Substitutions in a minibinder against an alphaproteobacterial antitoxin

The starting design is a 92-residue helical minibinder that rests mainly by its second helix on a toxin-antitoxin system antitoxin component family protein from Alphaproteobacteria. All structures and outcomes here are computed, not measured.

Target sequence: MAPVLKIQELLGGEAVTGPLATEFDVVRLVRRGLPVASVDGFLAATQQPFSAIEPYVMPRRTFNRRRDADQPLDPAESDRMVRIARMVAAAEDVLGDQERAWRWLERPNRVLEGQAPISMADTDLGAQGVERLLGQIAHGLAA

Starting design: DLFDRMVEDLERLRDEIEAEGESSSVDEERLREYQRQLLAYEDVFEFLIEDEDPEDEPPPSAPAYSRLYRAIRRLARKVEKLFRRRRRRRRR

Here is the predicted structure of the unmutated complex.
């Protein structure tokens, strides 16, 4: 499990998310809805365009509407955003470099039946599979 | 360091696979676990080799990545041979 502090940093920091001390704080944040600024924070932190996450989080038109109205994400969008943030945090932790981590996430992977790890973010089970793969890389079989 | 950690794990896996090869009773689930782990390592080393910019000078560890990648493939073939040996014994 990626540390809650790393997730907070990826989602715009404490100024945007509020303090996140435990996984239950993240659950409550998802239920309330992430601030739209968390998406901006994520894109800035990863240096990625919105198009890189659009297929997995929400359509651009929806994002623009929420940003224009300063509305929070709904719980489903927030959950998907947190899922991607967890995946990125885990990849960065294992691979040591954010740019390298993102390239790995976009590269087709034979353990995932030829799917790119980032494309697995569309389901919870898929994202869990990516996190398990990263754990295998980092800790080996006996870990 | 990820590289050093993977080298240590590969050496341990090699010893375990060799010990399994000496056993008269082969545990299929352990062989599948070895295969999954070796595939994960094979894929990430393939990535690390590809990630290097060919126009930049290769890092000092680039030949080590290639050697480890080949060692991983060799171990994967050993596991496959153990699967074949297990299937032949079951047919007899």
């Amino acid at each position: 499990m990626a540390p809650v502090l790393k997730i907070q940093e990826l989602l715009g920091g404490e100024a945007v998310t509020g303090p996140l001390a435990t996984e239950f704080d993240v659950v409550r944040l998802v239920r309330r809805g992430l601030p739209v600024a968390s998406v901006d924070g994520f894109l800035a932190a990863t240096q990625q365009p919105f198009s890189a996450i659009e297929p997995y989080v929400m359509p651009r038109r929806t994002f623009n509407r929420r940003r224009d109205a300063d509305q929070p994400l709904d719980p489903a969008e927030s959950d998907r955003m947190v899922r991607i943030a967890r995946m990125v945090a885990a990849a960065e932790d294992v691979l040591g470099d954010q740019e390298r981590a993102w390239r790995w996430l976009e590269r087709p992977n034979r353990v995932l039946e030829g799917q790119a790890p980032i494309s697995m973010a569309d389901t919870d089970l898929g994202a869990q599979g990516v996190e398990r793969l990263l754990g295998q890389i980092a800790h080996g079989l006996a870990a | 360091d990820l590289f050093d950690r993977m080298v240590e794990d590969l050496e341990r896996l090699r010893d375990e696979i060799e010990a399994e090869g000496e056993s008269s009773s082969v545990d299929e689930e352990r062989l599948r676990e070895y295969q999954r782990q070796l595939l994960a390592y094979e894929d990430v080393f393939e990535f690390l080799i590809e990630d290097e910019d060919p126009e930049d000078e290769p890092p000092p560890s680039a030949p080590a990545y290639s050697r480890l990648y080949r060692a991983i493939r060799r171990l994967a073939r050993k596991v496959e041979k153990l699967f074949r040996r297990r299937r032949r014994r079951r047919r007899r």

Binder Glu42, Asp43, Glu46, Glu50 and Asp51 form salt bridges with a patch made of target Arg100, Arg103, Arg107 and Arg110, and binder Phe47 lies between these arginines and target Trp104. Binder Leu2, Tyr41 and Val44 pack against target Ile137, while binder Glu33, Tyr34 and Gln37 gather around target Leu141. All substitutions are in the binder.

The first variant combines p.Arg36Trp, p.Glu42Phe, p.Asp43Ser and p.Glu46Asp, and underperforms the starting design in silico by a wide margin. It has no reliable pose. The original Glu42, Asp43 and Glu46 all pair with target Arg110, so lost charge complementarity is a plausible cause, although no substitution is isolated.

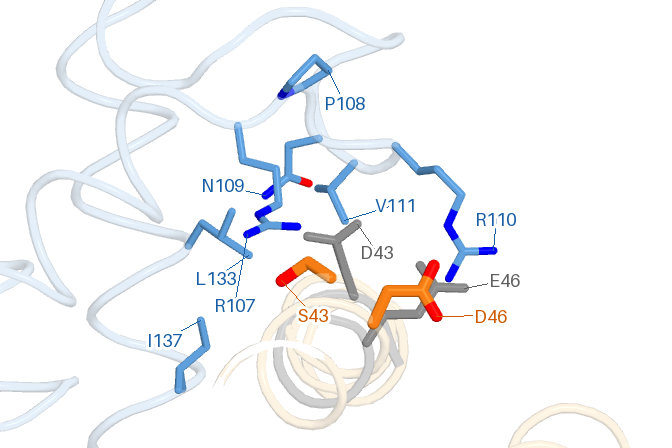
Substitutions p.Asp43Ser and p.Glu46Asp near target Arg107, Asn109 and Arg110, with old side chains gray, new ones orange and target residues blue. Each close-up shows one of several predicted models, with close polar atoms joined by dashes; some don't hold up in repeat predictions, and the text doesn't count them.

With p.Leu48Ile, predicted binding is much weaker. Leu48 only grazes target Arg100, yet the variant cannot be placed with confidence. The contacts do not explain this; isoleucine branches close to the backbone and may suit the second helix less well.

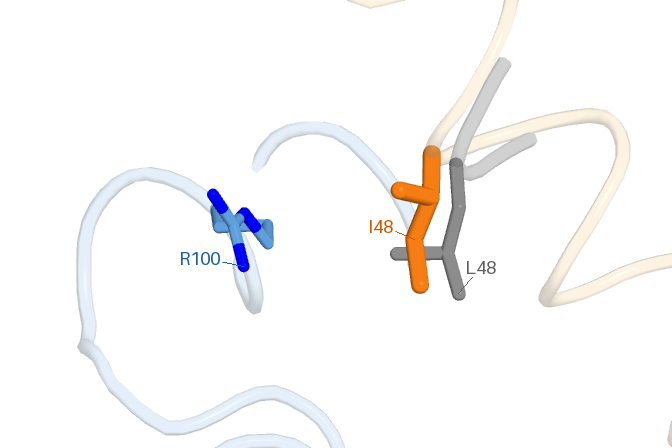
Substitution p.Leu48Ile beside target Arg100.

The p.Ala40Leu variant performs about the same as the starting design. Alanine scarcely reaches target Val111, Leu133 and Ile137, whereas leucine packs against them and Gln136. Binder Asp43, however, loses its salt bridge and hydrogen bond to target Arg110, which may offset the added packing.

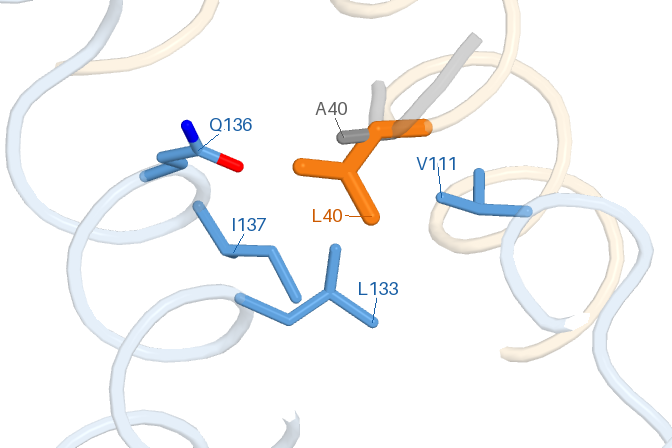
Substitution p.Ala40Leu among target Val111, Leu133, Gln136 and Ile137.

Substitution p.Glu28Val leaves predicted binding essentially unchanged. Neither side chain at this second-helix position makes lasting contact with the target.

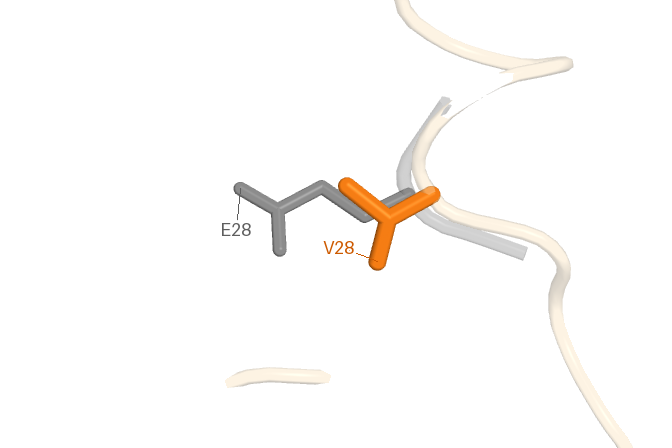
Substitution p.Glu28Val, with no target residue close enough to be drawn.

Together, p.Leu31Val, p.Arg36Gln, p.Asp43Gly and p.Pro60Ala give a far poorer predicted binder, with no dependable pose. Of the replaced residues, only Asp43 is closely engaged, pairing with target Arg107 and Arg110 and hydrogen bonding to Asn109. Glycine offers neither a charge nor good helix support, making it the likeliest, though unproven, cause.

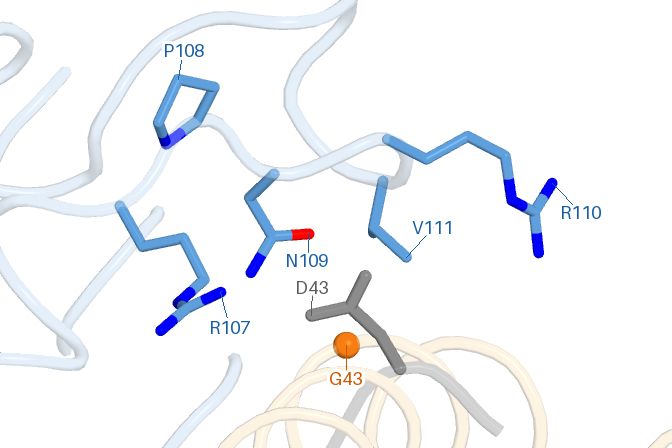
Substitution p.Asp43Gly near target Arg107, Asn109 and Arg110.

Substitution p.Tyr69Gln is computed to be neutral. This third-helix position has no persistent target contact before or after, and a hydrogen bond from binder Gln37 to the backbone of target Leu141 disappears without evident cost.

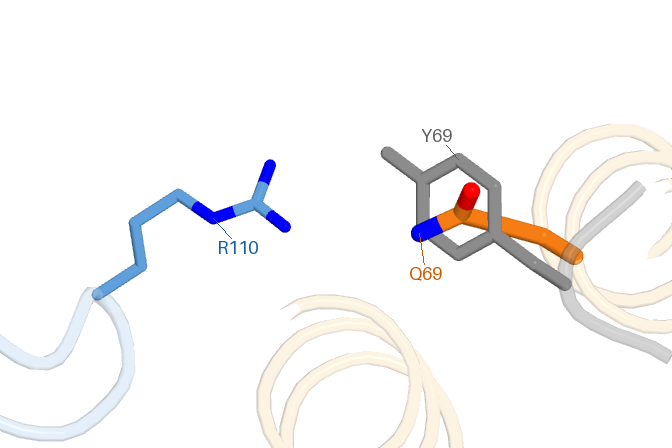
Substitution p.Tyr69Gln, with target Arg110.

The combination of p.Arg5Tyr, p.Asp9Arg, p.Asp43Phe and p.Glu46Arg is computed to be strongly unfavorable, and its placement is uncertain. The original Arg5 and Asp9 only brush the target's C-terminal end, but Asp43 and Glu46 both pair with target Arg107 and Arg110. Removing these acids and adding a positive charge there probably opposes binding.

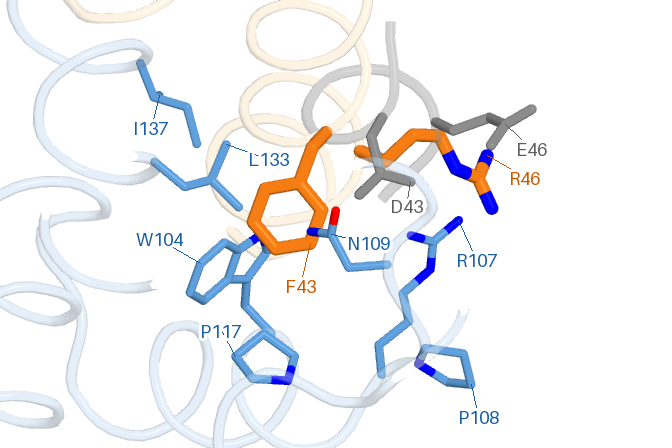
Substitutions p.Asp43Phe and p.Glu46Arg laid onto the earlier design's pose, with target Trp104, Arg107 and Asn109.

Predicted binding with p.Tyr41Glu is far weaker. Tyrosine packs against target Ile137, whereas the glutamate variant yields no trustworthy pose. This single substitution suggests that the site needs hydrophobic cover and tolerates a charge poorly.

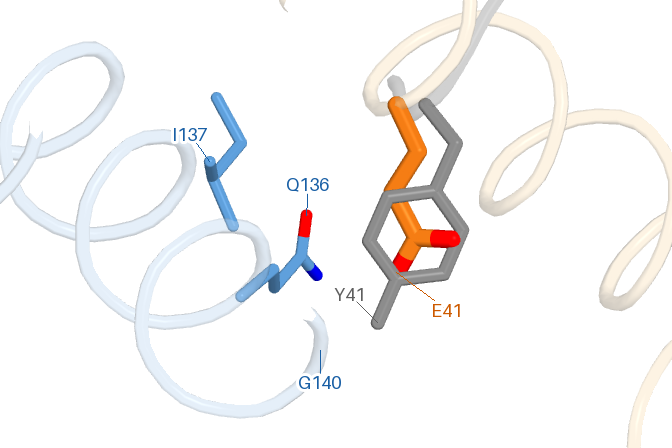
Substitution p.Tyr41Glu near target Gln136, Ile137 and Gly140.

The p.Phe47Leu variant outperforms the starting design in silico and becomes the best design so far. Leucine keeps the packing against target Arg100, Arg103, Trp104 and Arg107, and its backbone gains a hydrogen bond to Arg103. Elsewhere, binder Leu2 shifts from target Ile137 to Leu95, and binder Arg30 meets target Leu141. The smaller side chain may let the helix settle more comfortably.

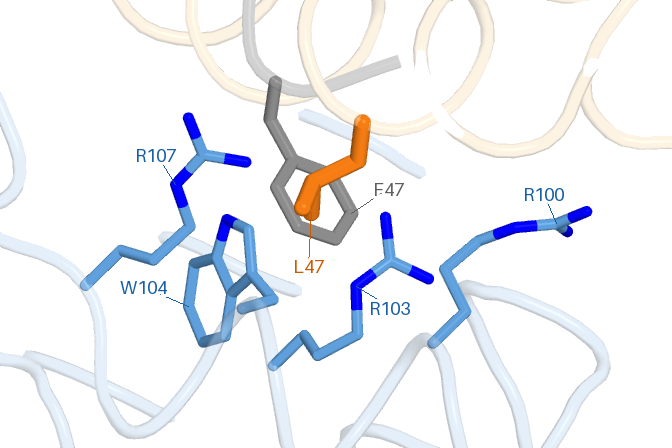
Substitution p.Phe47Leu among target Arg100, Arg103, Trp104 and Arg107.

Adding p.Leu39Trp to the Leu47 design makes little difference in silico, and it is not retained. Leu39 packs against target Arg110, and tryptophan extends this to Val111. Binder Asp43 meanwhile loses packing with target Asn109 and Arg110, possibly canceling the gain.

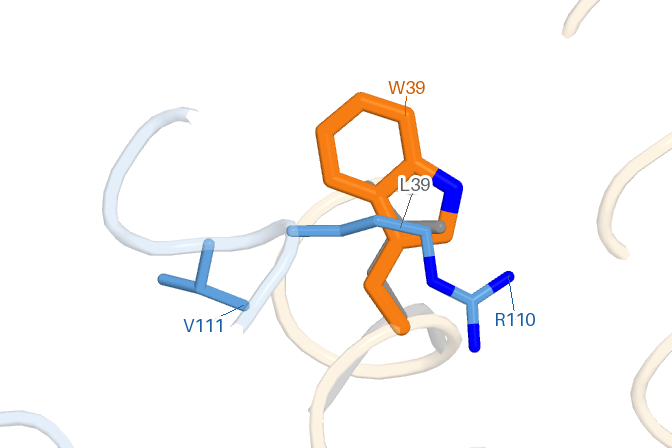
Substitution p.Leu39Trp beside target Arg110 and Val111.

A variant carrying p.Asp9Leu, p.Arg36Thr, p.Leu39Lys and p.Asp43Gly is a poorer predicted binder than the best design so far. Leu9 touches target His139 but lacks the aspartate's hydrogen bond to the Leu141 backbone, and Thr36 packs against target Val111. Gly43 gives up the hydrogen bond to target Asn109 and the salt bridge to Arg110, while Lys39 brings a like charge against that arginine. Lost polar contacts may account for the decline, but the effects cannot be separated.

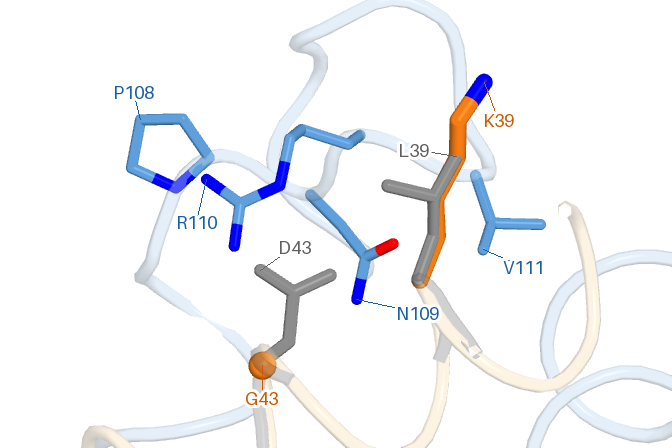
Substitutions p.Asp43Gly and p.Leu39Lys near target Asn109, Arg110 and Val111.

With p.Arg5Tyr, p.Arg12Ile, p.Leu13Met and p.Glu46Leu, the design underperforms the best design so far in silico. Tyr5 trades a hydrogen bond to the target Ala138 backbone for packing and hydrogen bonds along Ala138 to Gly140. However, positions 12 and 13 release target Leu141, as does binder Arg30, and position 46 loses its salt bridge to target Arg110. These losses appear to outweigh the new contacts.

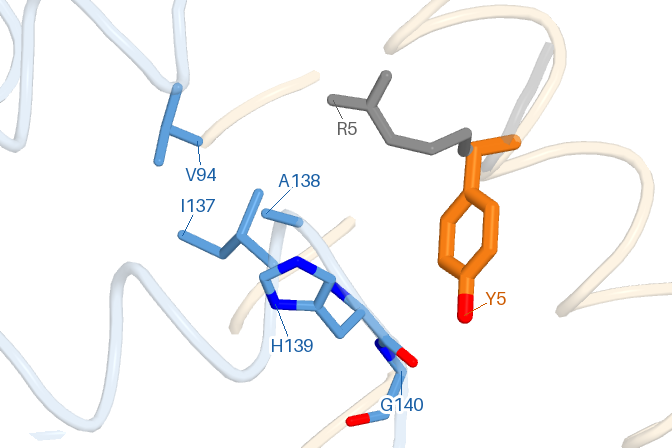
Substitution p.Arg5Tyr beside target Ala138, His139 and Gly140.

Substitution p.Leu48Trp has no appreciable computed effect, so the Leu47 design stands. Tryptophan packs against target Arg100 as leucine does, and binder Leu2 regains target Ile137. Bulk is therefore unlikely to explain the earlier isoleucine result.

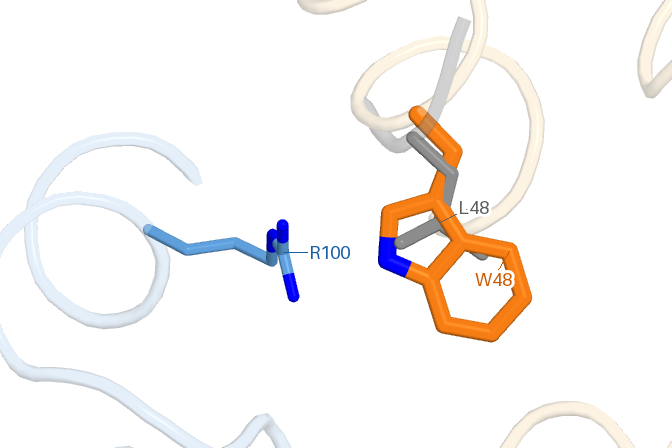
Substitution p.Leu48Trp beside target Arg100.

Combining p.Arg36Glu, p.Leu39Trp, p.Leu48Trp and p.Tyr65His gives stronger predicted binding than the Leu47 design, and all are carried forward in the new best design so far. Glu36 packs against target Val111, which arginine only skims. Trp39 covers target Arg110 and Val111, Trp48 rests on target Arg100, and His65 stays clear of the interface. Each tryptophan is neutral alone, so the gain may come from their combination or from the other substitutions. Reversing the charge at position 36 could suit the arginine-rich surface, but no variant tests it alone.

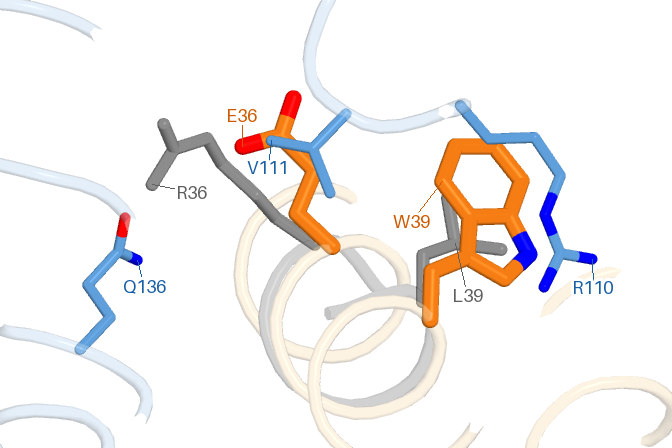
Substitutions p.Leu39Trp and p.Arg36Glu near target Arg110, Val111 and Gln136.

On this background, p.Ala40Leu is computed to be neutral and is not kept. Leucine extends the packing from target Ile137 to Val111, Leu133 and Gln136, but binder Asp43 loses its hydrogen bond to target Asn109. As before, filling this space seems to come at the expense of Asp43.

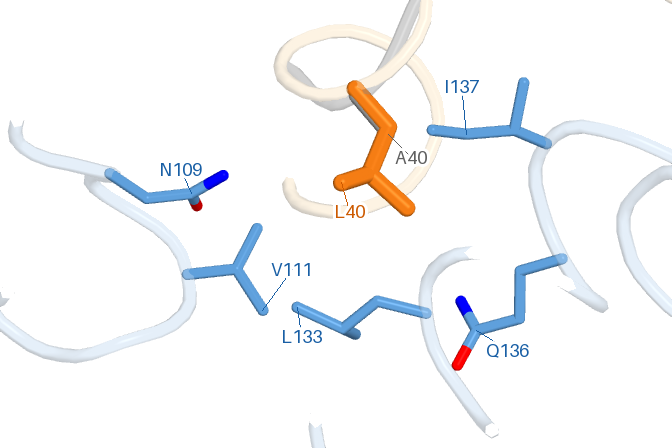
Substitution p.Ala40Leu among target Asn109, Val111, Leu133, Gln136 and Ile137.

Substitutions p.Gln37Met, p.Ala40Gly, p.Tyr41Arg and p.Glu46Ala together make predicted binding much weaker than in the best design so far, and no credible pose emerges. Gln37 normally hydrogen bonds to the backbone of target Gln136, Ala40 and Tyr41 cover target Ile137, and Glu46 only grazes target Arg107 here. A charge at position 41 again accompanies a large decline, although the other substitutions may contribute.

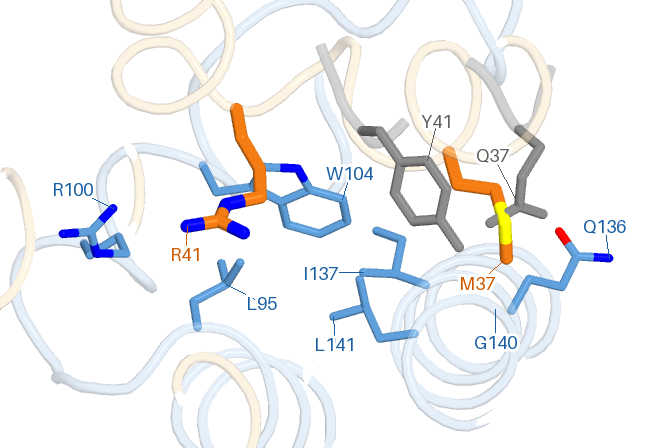
Substitutions p.Gln37Met and p.Tyr41Arg near target Gln136, Ile137, Gly140 and Leu141.

The best design overall carries p.Arg36Glu, p.Leu39Trp, p.Phe47Leu, p.Leu48Trp and p.Tyr65His. It is a far better predicted binder than the starting design, and its interface is modeled with confidence.

Final design: DLFDRMVEDLERLRDEIEAEGESSSVDEERLREYQEQLWAYEDVFELWIEDEDPEDEPPPSAPAHSRLYRAIRRLARKVEKLFRRRRRRRRR

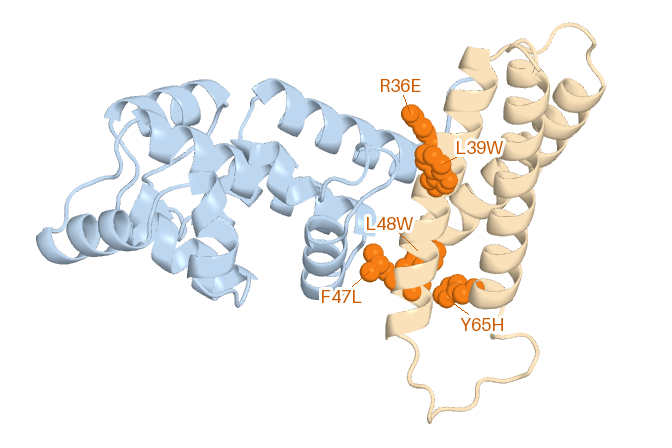
The final complex, with the target pale blue, the binder pale orange and side chains that differ from the start as orange spheres.

The predictions favor a binder helix that offers acids to the target's arginines and hydrophobic cover to its C-terminal end. Binder Glu42 and Asp43 pair with target Arg110, and binder Glu50 and Asp51 with target Arg100, Arg103 and Arg107. Every variant that replaces Asp43 or Glu46 fares worse, though always with other substitutions present. Leucine is favored over phenylalanine at binder position 47, against target Trp104. Binder Tyr41 and Val44 cover target Ile137, while binder Arg12, Leu13, Arg30, Tyr34 and Gln37 hold target Leu141 and its neighbors through packing and hydrogen bonds to their backbone. Glu36, Trp39, Trp48 and His65 are favored only as a set, and extra bulk at position 40 brings no predicted gain. The predictions argue against a charge at position 41, isoleucine at position 48 and stripping acids from the face that meets the arginines.